# Designing a minibinder against the histidine face of an HPt domain

H60 is the residue to notice first on this target. In HPt domains, a histidine like this one carries the phosphoryl group in two-component signalling. Here it sits on a helix whose neighbouring positions K61, P64, A65 and F68 offer a positive charge and then a greasy strip. Across from them, a second helix presents E27, V28, T31, T32 and Q35, and a nearby loop adds the acids E19 and D21. A binder for this site therefore meets oily patches framed by charge.

The target is the HPt domain-containing protein from a Chitinophagaceae bacterium, and the binder is a 78-residue helical minibinder. Everything below is computed, not measured: models generated the structures, and the effects on binding were predicted by scoring the interfaces in them. Whether any of these designs really binds is unknown.

Target sequence: MSYNFNPRIDRDFIISMYEEDYPYIAEVFSTTYNQLEPELQLLKQTYFKNDLEATRRLVHKLKPAYGFVGLKEIEALCQDFENRCQTATTTSDLSASFHALMPALEEGCDIIKQEIEKLTAYKP

Starting binder sequence: HKTRAERDKDYAQLLLRIIDRLISRIRRLQKNGIPYPQSWFKELEKRFKAAGGLIPPGSEDAKTPRALYRRYEAAKAA

This is the structural model for those sequences.
Amino acid sequence: MSYNFNPRIDRDFIISMYEEDYPYIAEVFSTTYNQLEPELQLLKQTYFKNDLEATRRLVHKLKPAYGFVGLKEIEALCQDFENRCQTATTTSDLSASFHALMPALEEGCDIIKQEIEKLTAYKP
Amino acid sequence: HKTRAERDKDYAQLLLRIIDRLISRIRRLQKNGIPYPQSWFKELEKRFKAAGGLIPPGSEDAKTPRALYRRYEAAKAA
């Protein structure tokens, strides 16, 4: 049976970027997870300290990382949040947007972690 | 265990490897007359711009995002 990505992951993008080099795809996902996971904790801390510019910079940094693993919906949510930062005065102006974004970012990390396990176990 | 700076460096090195492999693949396809998706360059431009702050200061000029972007642009024009 061929390898099946989580349906949230854009398979055509992954194959177009990395071909069918599944050990390499596993490396991309593992390195991305290691980058993202600690940054989510820092993002929460930064937001609740009311540091709007640092919050925006963190989301800007996370956005492409989700993109490289084919999680386009989460990348788009990051972009939407950044756009809202442009008109916000304080982090409280972003409360609804942040509370929608943060669970999506966490779910994205869980998807990546599970995919690493599948990729590591895959024998073509 | 790793610091934030060390993680940023690891990720920047990954991005450089991704770029180098894709450039090499494009050159190989061009040499053999094999078509490739033109949308790859648009996605690469987007990712290069977003990744500019991920590559640590002091990287070799030939491996900076700007240098890789120039190689990418040159490959696209050929």
């Amino acid at each position: 049976m061929s390898y099946n990505f989580n349906p949230r992951i854009d398979r055509d993008f992954i194959i177009s970027m990395y071909e069918e080099d599944y050990p390499y795809i596993a490396e991309v996902f593992s390195t991305t997870y290691n980058q993202l996971e600690p940054e989510l904790q820092l993002l929460k801390q930064t937001y609740f300290k009311n540091d709007l510019e640092a919050t925006r910079r963190l989301v800007h940094k996370l956005k492409p990382a989700y993109g490289f693993v084919g999680l386009k919906e989460i990348e788009a949510l990051c972009q939407d949040f950044e756009n809202r930062c442009q008109t916000a005065t304080t982090t409280s102006d972003l409360s609804a947007s942040f509370h929608a974004l943060m669970p999506a970012l966490e779910e994205g990390c869980d998807i990546i972690k599970q995919e690493i396990e599948k990729l590591t176990a895959y024998k073509p | 265990h790793k610091t934030r700076a060390e993680r940023d460096k690891d990720y920047a090195q990954l991005l450089l490897r991704i770029i180098d492999r894709l450039i090499s693949r494009i050159r190989r396809l061009q040499k053999n007359g094999i078509p490739y998706p033109q949308s790859w360059f648009k996605e690469l431009e987007k990712r290069f711009k977003a990744a500019g702050g991920l590559i640590p200061p002091g990287s070799e000029d030939a491996k900076t995002p700007r240098a890789l972007y120039r190689r990418y642009e040159a490959a696209k024009a050929a």

In the starting model, helix 1 of the binder does most of the work. Y11, L14, L15, I18 and L22 supply nonpolar contacts, while R4, R7, D8, R17, R21 and R25 pair with charged target residues. Helix 2 adds W40, R47, A50 and L54. This design is the first template; each variant is compared with the template of the moment.

## Q30I

The edit replaces a polar glutamine near the end of the binder's helix 1 with a branched, greasy isoleucine. The modelled interface is essentially unchanged, and the template stays as it is. Neither Q30 nor I30 has a steady contact with the target, so the swap probably goes unnoticed because it happens away from the interface.

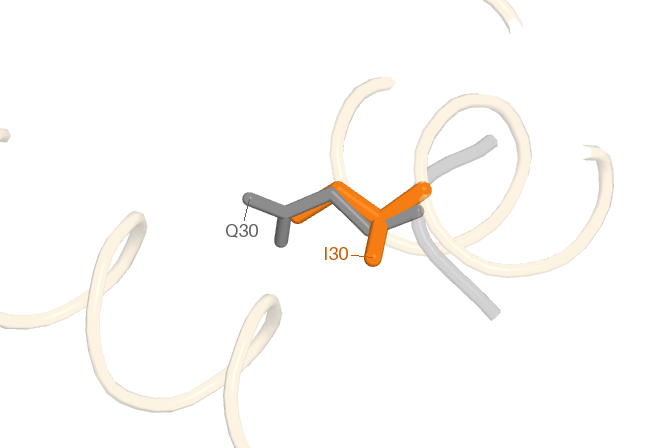
Close-up of Q30I, with the old side chain in gray and the new one in orange; no target residue (blue in these views) is close enough to be drawn. Dashes in these pictures mark polar contacts in a single prediction; some don't hold up in repeat predictions, and the text doesn't count them.

## D8E

This edit lengthens an acidic side chain on helix 1 while keeping its charge. The modelled interface holds level, with no meaningful change, and the template is kept. In the template, the binder's D8 hydrogen-bonds to the target's Q35 and forms a salt bridge with K61. E8 keeps the salt bridge but loses the hydrogen bond, and it comes near the target's E39, another acid. The retained attraction to K61 may offset those small costs.

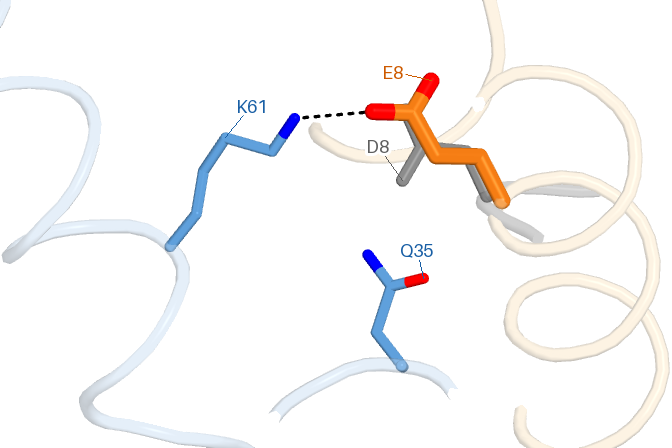
Close-up of D8E, with target residues Q35 and K61.

## D8A

At the same position, alanine removes the charge and most of the side chain. Again the modelled interface stays about where it was, and the template is not replaced. A8 makes only marginal contact with Q35, and both the hydrogen bond and the salt bridge to K61 are gone. The binder's R4 also no longer sits close to K61, a pairing of like charges. Relief of that repulsion may help balance what is lost, though the contacts don't settle the matter.

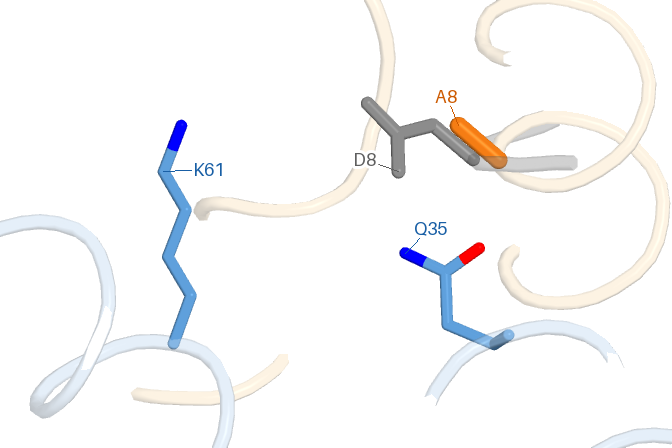
Close-up of D8A, with target residues Q35 and K61.

## I18V, R21I and K46N

Three edits arrive together: I18V trims a nonpolar side chain, R21I exchanges a positive charge for a greasy group, and K46N shortens a charged residue on helix 2. The modelled interface deteriorates sharply, and the template stays. In the template, I18 packs against the target's Y18 and F68, R21 pairs with D21 and lies against Y24, and K46 has no steady contact. The variant is not placed with confidence, so its new contacts can't be read. Losing the positive charge beside D21 is a plausible contributor, but the three edits can't be separated.

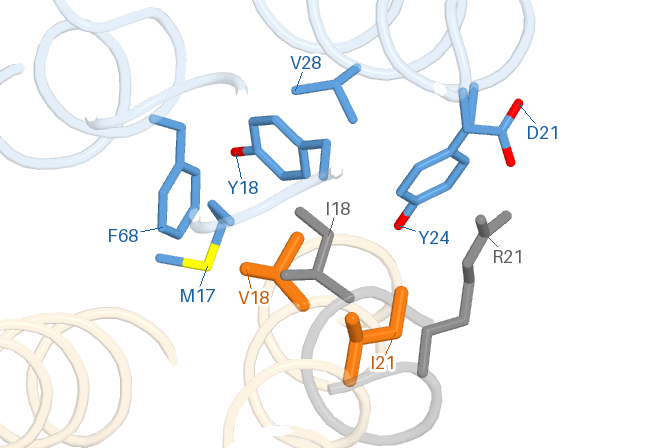
Close-up of I18V and R21I, with target residues M17, Y18, D21, Y24, V28 and F68.

## E43G

On helix 2 of the binder, this edit strips an acidic side chain down to glycine. The modelled interface neither gains nor loses noticeably, and the template carries on. E43 has only a glancing contact with the target's F13, and G43 has none that lasts. Nearby, the binder's R47 picks up packing against E75. With so little contact to lose at position 43, a flat result is unsurprising.

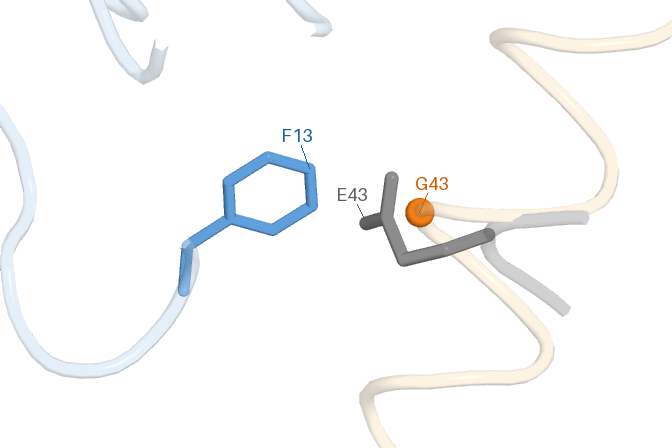
Close-up of E43G, with target residue F13.

## L14K

Here a nonpolar leucine in the middle of helix 1 becomes a long, positively charged lysine. The modelled interface improves, and this variant becomes the new template. L14 packs against the target's V28 and T31; K14 keeps T31, gives up V28 and forms a salt bridge with E27. Other contacts shift too. The binder's R21 adds a salt bridge with E19, W40 gains a hydrogen bond to S16, and I18 moves from Y18 to V28, while Y11 loses A65 and R47 loses G67. The new attraction to E27 probably contributes, alongside these rearrangements.

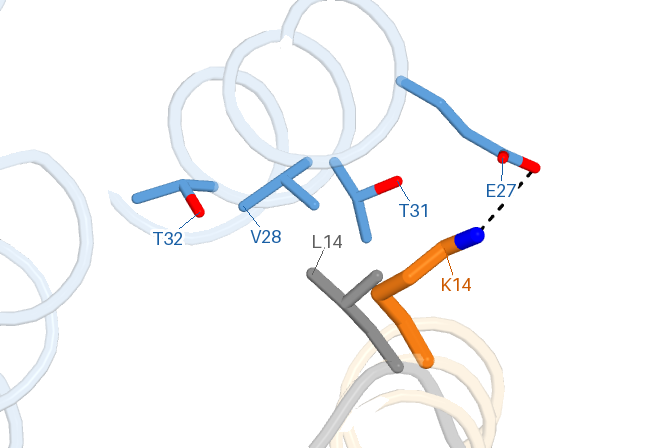
Close-up of L14K, with target residues E27, V28, T31 and T32.

## A78S

The edit adds a small polar group at the binder's last residue. The modelled interface is effectively the same, so the template remains. Neither A78 nor S78 has a steady contact with the target, which likely explains the indifference.

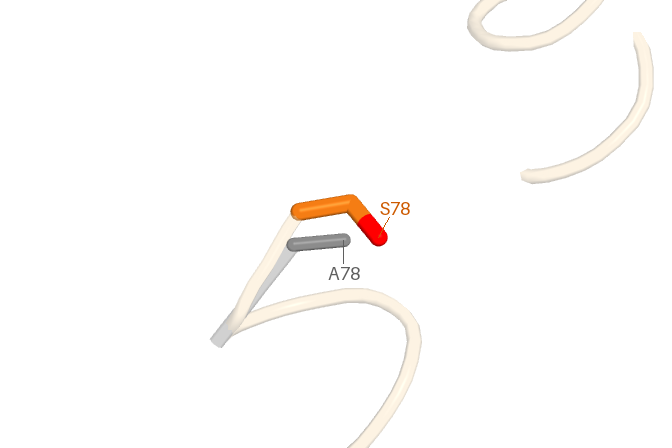
Close-up of A78S; no target residue is close enough to be drawn.

## R7V, D10E and R25S

This variant combines three edits on helix 1: R7V and R25S each remove a positive charge, and D10E lengthens an acid. The modelled interface deteriorates severely, and the template is retained. There, R7 packs against the target's P38, D10 only grazes T31, and R25 is the busiest of the three, with a hydrogen bond to the backbone of S16 and a salt bridge with E19. The model gives no trustworthy placement for the variant. Serine is too short and uncharged to replace R25's salt bridge, which may matter here, but R7V and D10E share the responsibility.

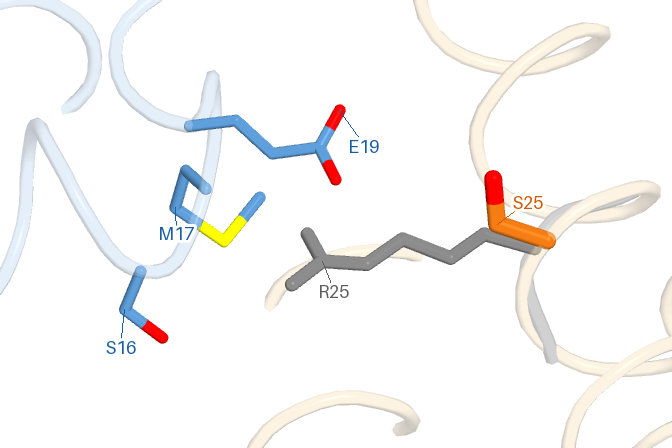
Close-up of R25S laid onto the earlier design's pose, with target residues S16, M17 and E19.

## K49E

A positive charge on helix 2 becomes a negative one. The modelled interface shows no real difference, and the template is unchanged. K49 has no steady contact, whereas E49 forms a hydrogen bond with the target's H60. The acid evidently suits the histidine well enough to make that contact, but on its own the contact brings no clear predicted benefit.

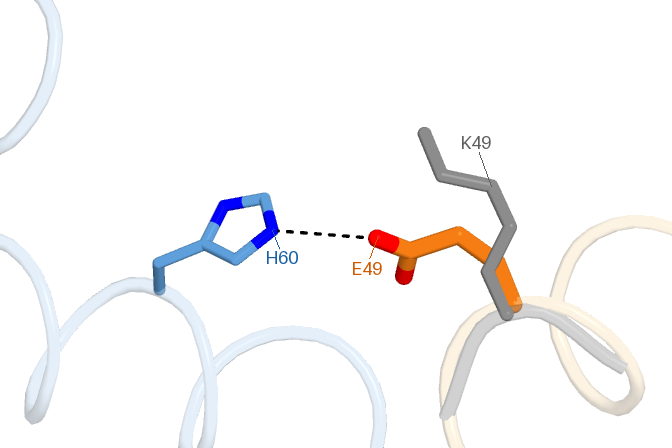
Close-up of K49E, with target residue H60.

## D8R, Y11I and R21Y

Three positions on helix 1 change at once: D8R reverses a charge, Y11I swaps an aromatic ring for a smaller greasy group, and R21Y trades a charge for a ring. The modelled interface deteriorates by a wide margin, leaving the template in place. In that template, D8 pairs with the target's K61, Y11 packs against T31 and Q35, and R21 bridges to both E19 and D21 while resting on Y24. No dependable pose exists for the variant. An arginine at position 8 would bring like charge towards K61, and tyrosine cannot replace R21's salt bridges; either could hurt, and the combination hides which one does.

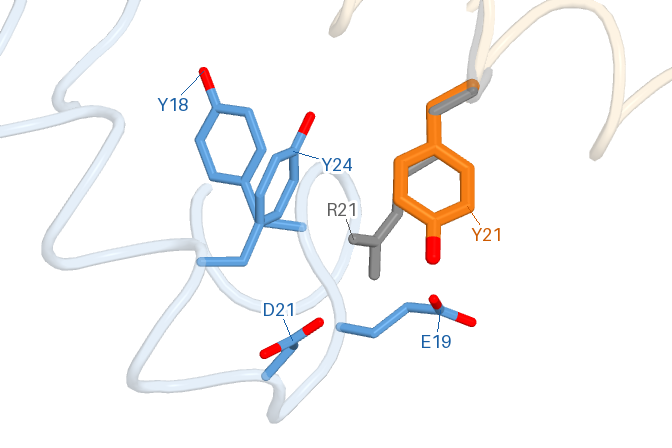
Close-up of R21Y laid onto the earlier design's pose, with target residues Y18, E19, D21 and Y24.

## K14E, I18V and E43R

K14E and E43R each reverse a charge, on helix 1 and helix 2 respectively, while I18V trims a nonpolar side chain. The modelled interface deteriorates heavily, and the template is kept. K14 forms a salt bridge with the target's E27, I18 packs against V28, and E43 lies against F13 and M17. The variant's own position is too uncertain to read. Acid facing acid at E27 is a reasonable suspect, but nothing isolates it from the other two edits.

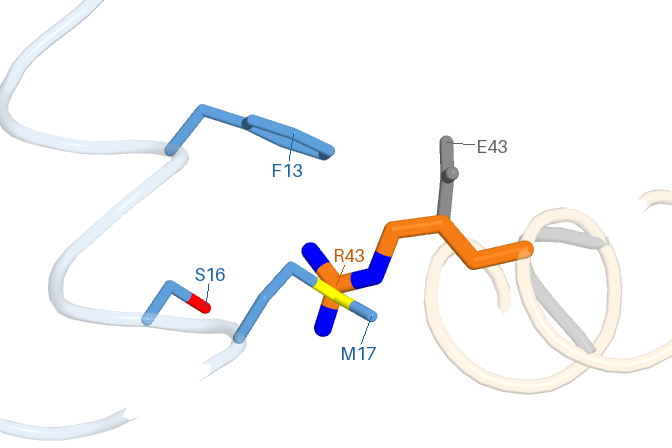
Close-up of E43R laid onto the earlier design's pose, with target residues F13, S16 and M17.

## R25E, R47Q and L54F

R25E reverses a charge on helix 1; on helix 2, R47Q removes a charge and L54F enlarges a nonpolar side chain. The modelled interface is much worse, and the template holds its place. R25 bonds to the backbone of the target's S16 and forms a salt bridge with E19, R47 hydrogen-bonds to Y18 and packs against F68, and L54 has slight contact with Q35 and K61. Once more the variant has no reliable pose. Glutamate at position 25 would set like charges against each other at E19, a likely problem, though the blame can't be assigned to one edit.

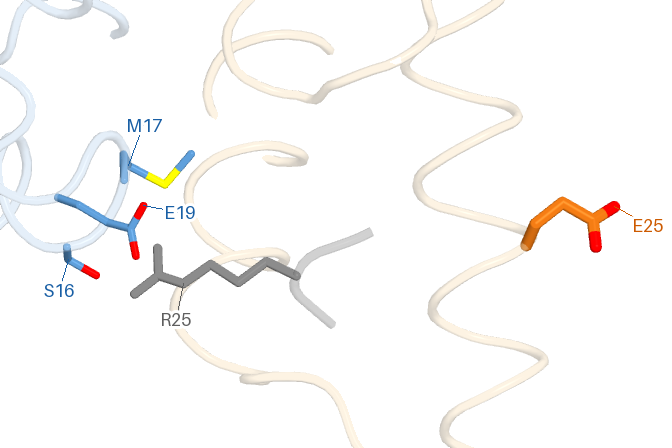
Close-up of R25E laid onto the earlier design's pose, with target residues S16, M17 and E19.

## G52K

Glycine on helix 2 gives way to a long, charged lysine. The modelled interface stays level, and so does the choice of template. Neither G52 nor K52 holds a steady contact with the target, so the added charge probably has nothing there to act on.

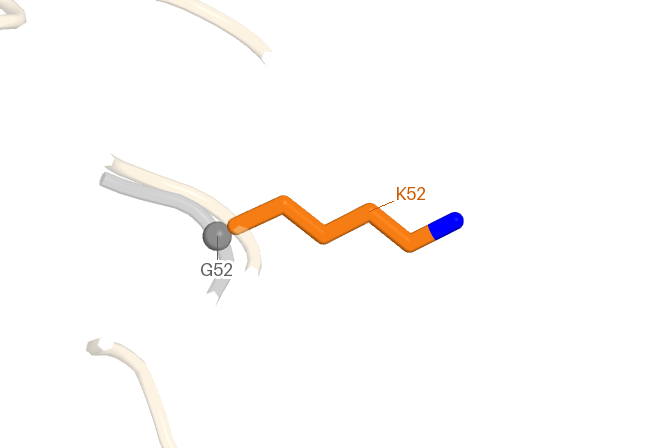
Close-up of G52K; no target residue is close enough to be drawn.

## L15N

This single edit turns a nonpolar leucine on helix 1 into a polar asparagine of similar size. The modelled interface deteriorates drastically, and the template is untouched. L15 packs against the target's F68; for the variant, the model finds no placement it can support. With no other edit present, the loss belongs to this position. The probable reason is polarity: asparagine is a poor partner for a phenylalanine ring in a greasy contact.

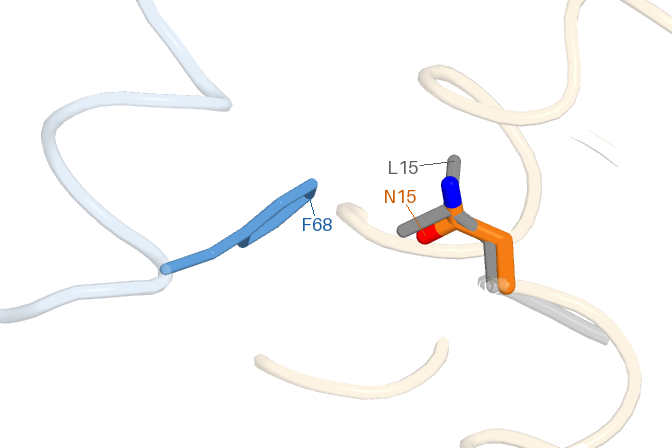
Close-up of L15N laid onto the earlier design's pose, with target residue F68.

## D8N

Asparagine keeps roughly the size of D8 but drops its charge. The modelled interface is about as good as before, and the template stands. N8 retains the hydrogen bond to the target's Q35 and loses the salt bridge with K61. The binder's R4 leaves K61 and packs against L42, while the salt bridges from K14 to E27 and from K46 to E75 disappear. The contacts alone don't explain why so many changes cancel out.

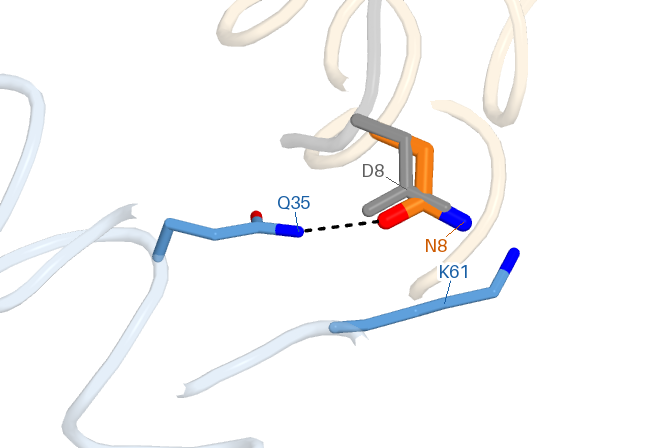
Close-up of D8N, with target residues Q35 and K61.

## K14L, R47A and K49E

K14L returns leucine to helix 1, R47A cuts a long charged side chain on helix 2 down to a methyl group, and K49E places an acid near H60. The modelled interface improves, and this variant becomes the template. L14 gives up the salt bridge with the target's E27 but packs against E27, V28 and T31. A47 loses R47's hydrogen bond to Y18 yet still touches F68, and E49 hydrogen-bonds to H60. Around them, the binder's Y11 regains A65, I18 moves back from V28 to Y18, and R17 packs against Y24. Fuller nonpolar contact along helix 1 may help, but the gain belongs to the set; K49E alone made no clear difference.

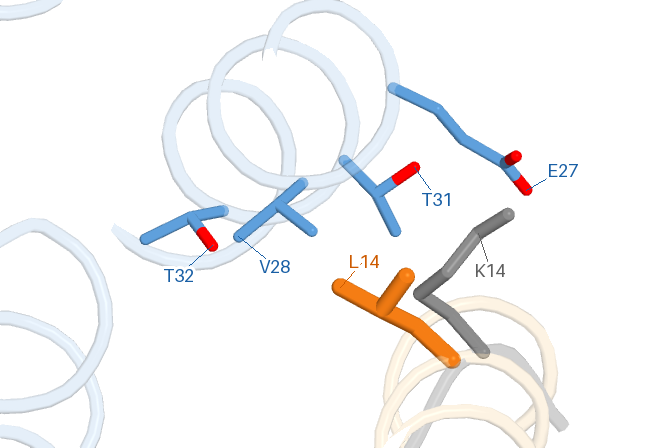
Close-up of K14L, with target residues E27, V28, T31 and T32.

## R21K, Q30I and Y36F

R21K keeps a positive charge on a different side chain, Q30I repeats an earlier swap, and Y36F removes a hydroxyl group in a loop. The modelled interface deteriorates, clearly though not drastically, and the template is kept. R21 has a salt bridge with the target's D21 and packs against Y24; K21 keeps only the packing. Positions 30 and 36 have no steady contact before or after. The lost salt bridge is the likeliest cause, although the edits were not separated here.

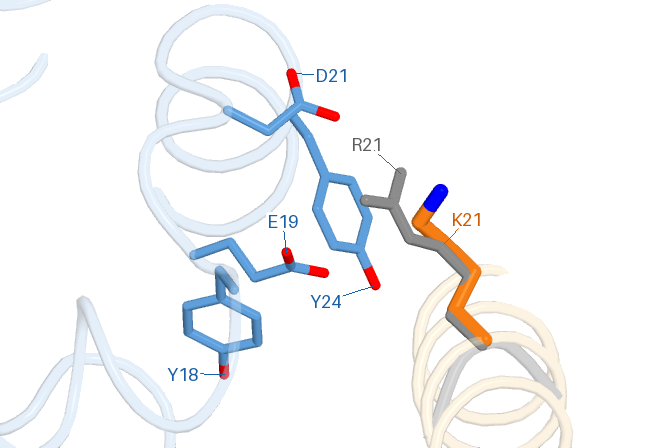
Close-up of R21K, with target residues Y18, E19, D21 and Y24.

## The best design

The best design is the variant that combined K14L, R47A and K49E. Since K14L restores the original leucine, it differs from the starting binder only by R47A and K49E. Its modelled interface is far better than the starting one, and its pose is confident.

Best binder sequence: HKTRAERDKDYAQLLLRIIDRLISRIRRLQKNGIPYPQSWFKELEKAFEAAGGLIPPGSEDAKTPRALYRRYEAAKAA

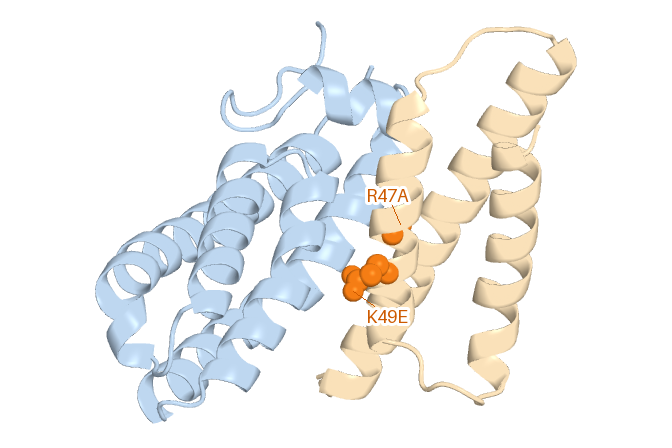
The whole complex, with the target in pale blue, the binder in pale orange, and the side chains that differ from the start, A47 and E49, as orange spheres.

## What this target wants from a binder

The predictions favor a helix with a greasy stripe and positively charged flanks. The firmest lesson is at position 15, where a nonpolar side chain should meet the target's F68; asparagine alone is enough to undo the modelled interface. Y11, I18 and L22 extend that stripe towards T31, A65, Y18 and M17, though none of them was tested alone.

Position 14 is more flexible. Lysine can pair with E27 and leucine can pack against V28 and T31, and each appears in a variant that improves on its template. An acid there faces E27 and is best avoided, with the caution that it was tried only in company.

Along the acidic edge, the predictions favor arginine at positions 21 and 25, where it reaches D21 and E19. Every variant that changes either one does worse, but always with other edits alongside. Position 8 tolerates aspartate, glutamate, asparagine or alanine; a positive charge near K61 remains a risk.

On helix 2, a small alanine at position 47 beside F68 and a glutamate at position 49 near H60 both belong to the best design. Glutamate is neutral by itself, and alanine was never isolated. Positions 30, 52 and 78 lie away from the target, and single edits there change little, so effort is better spent on the helix 1 stripe and its charged borders.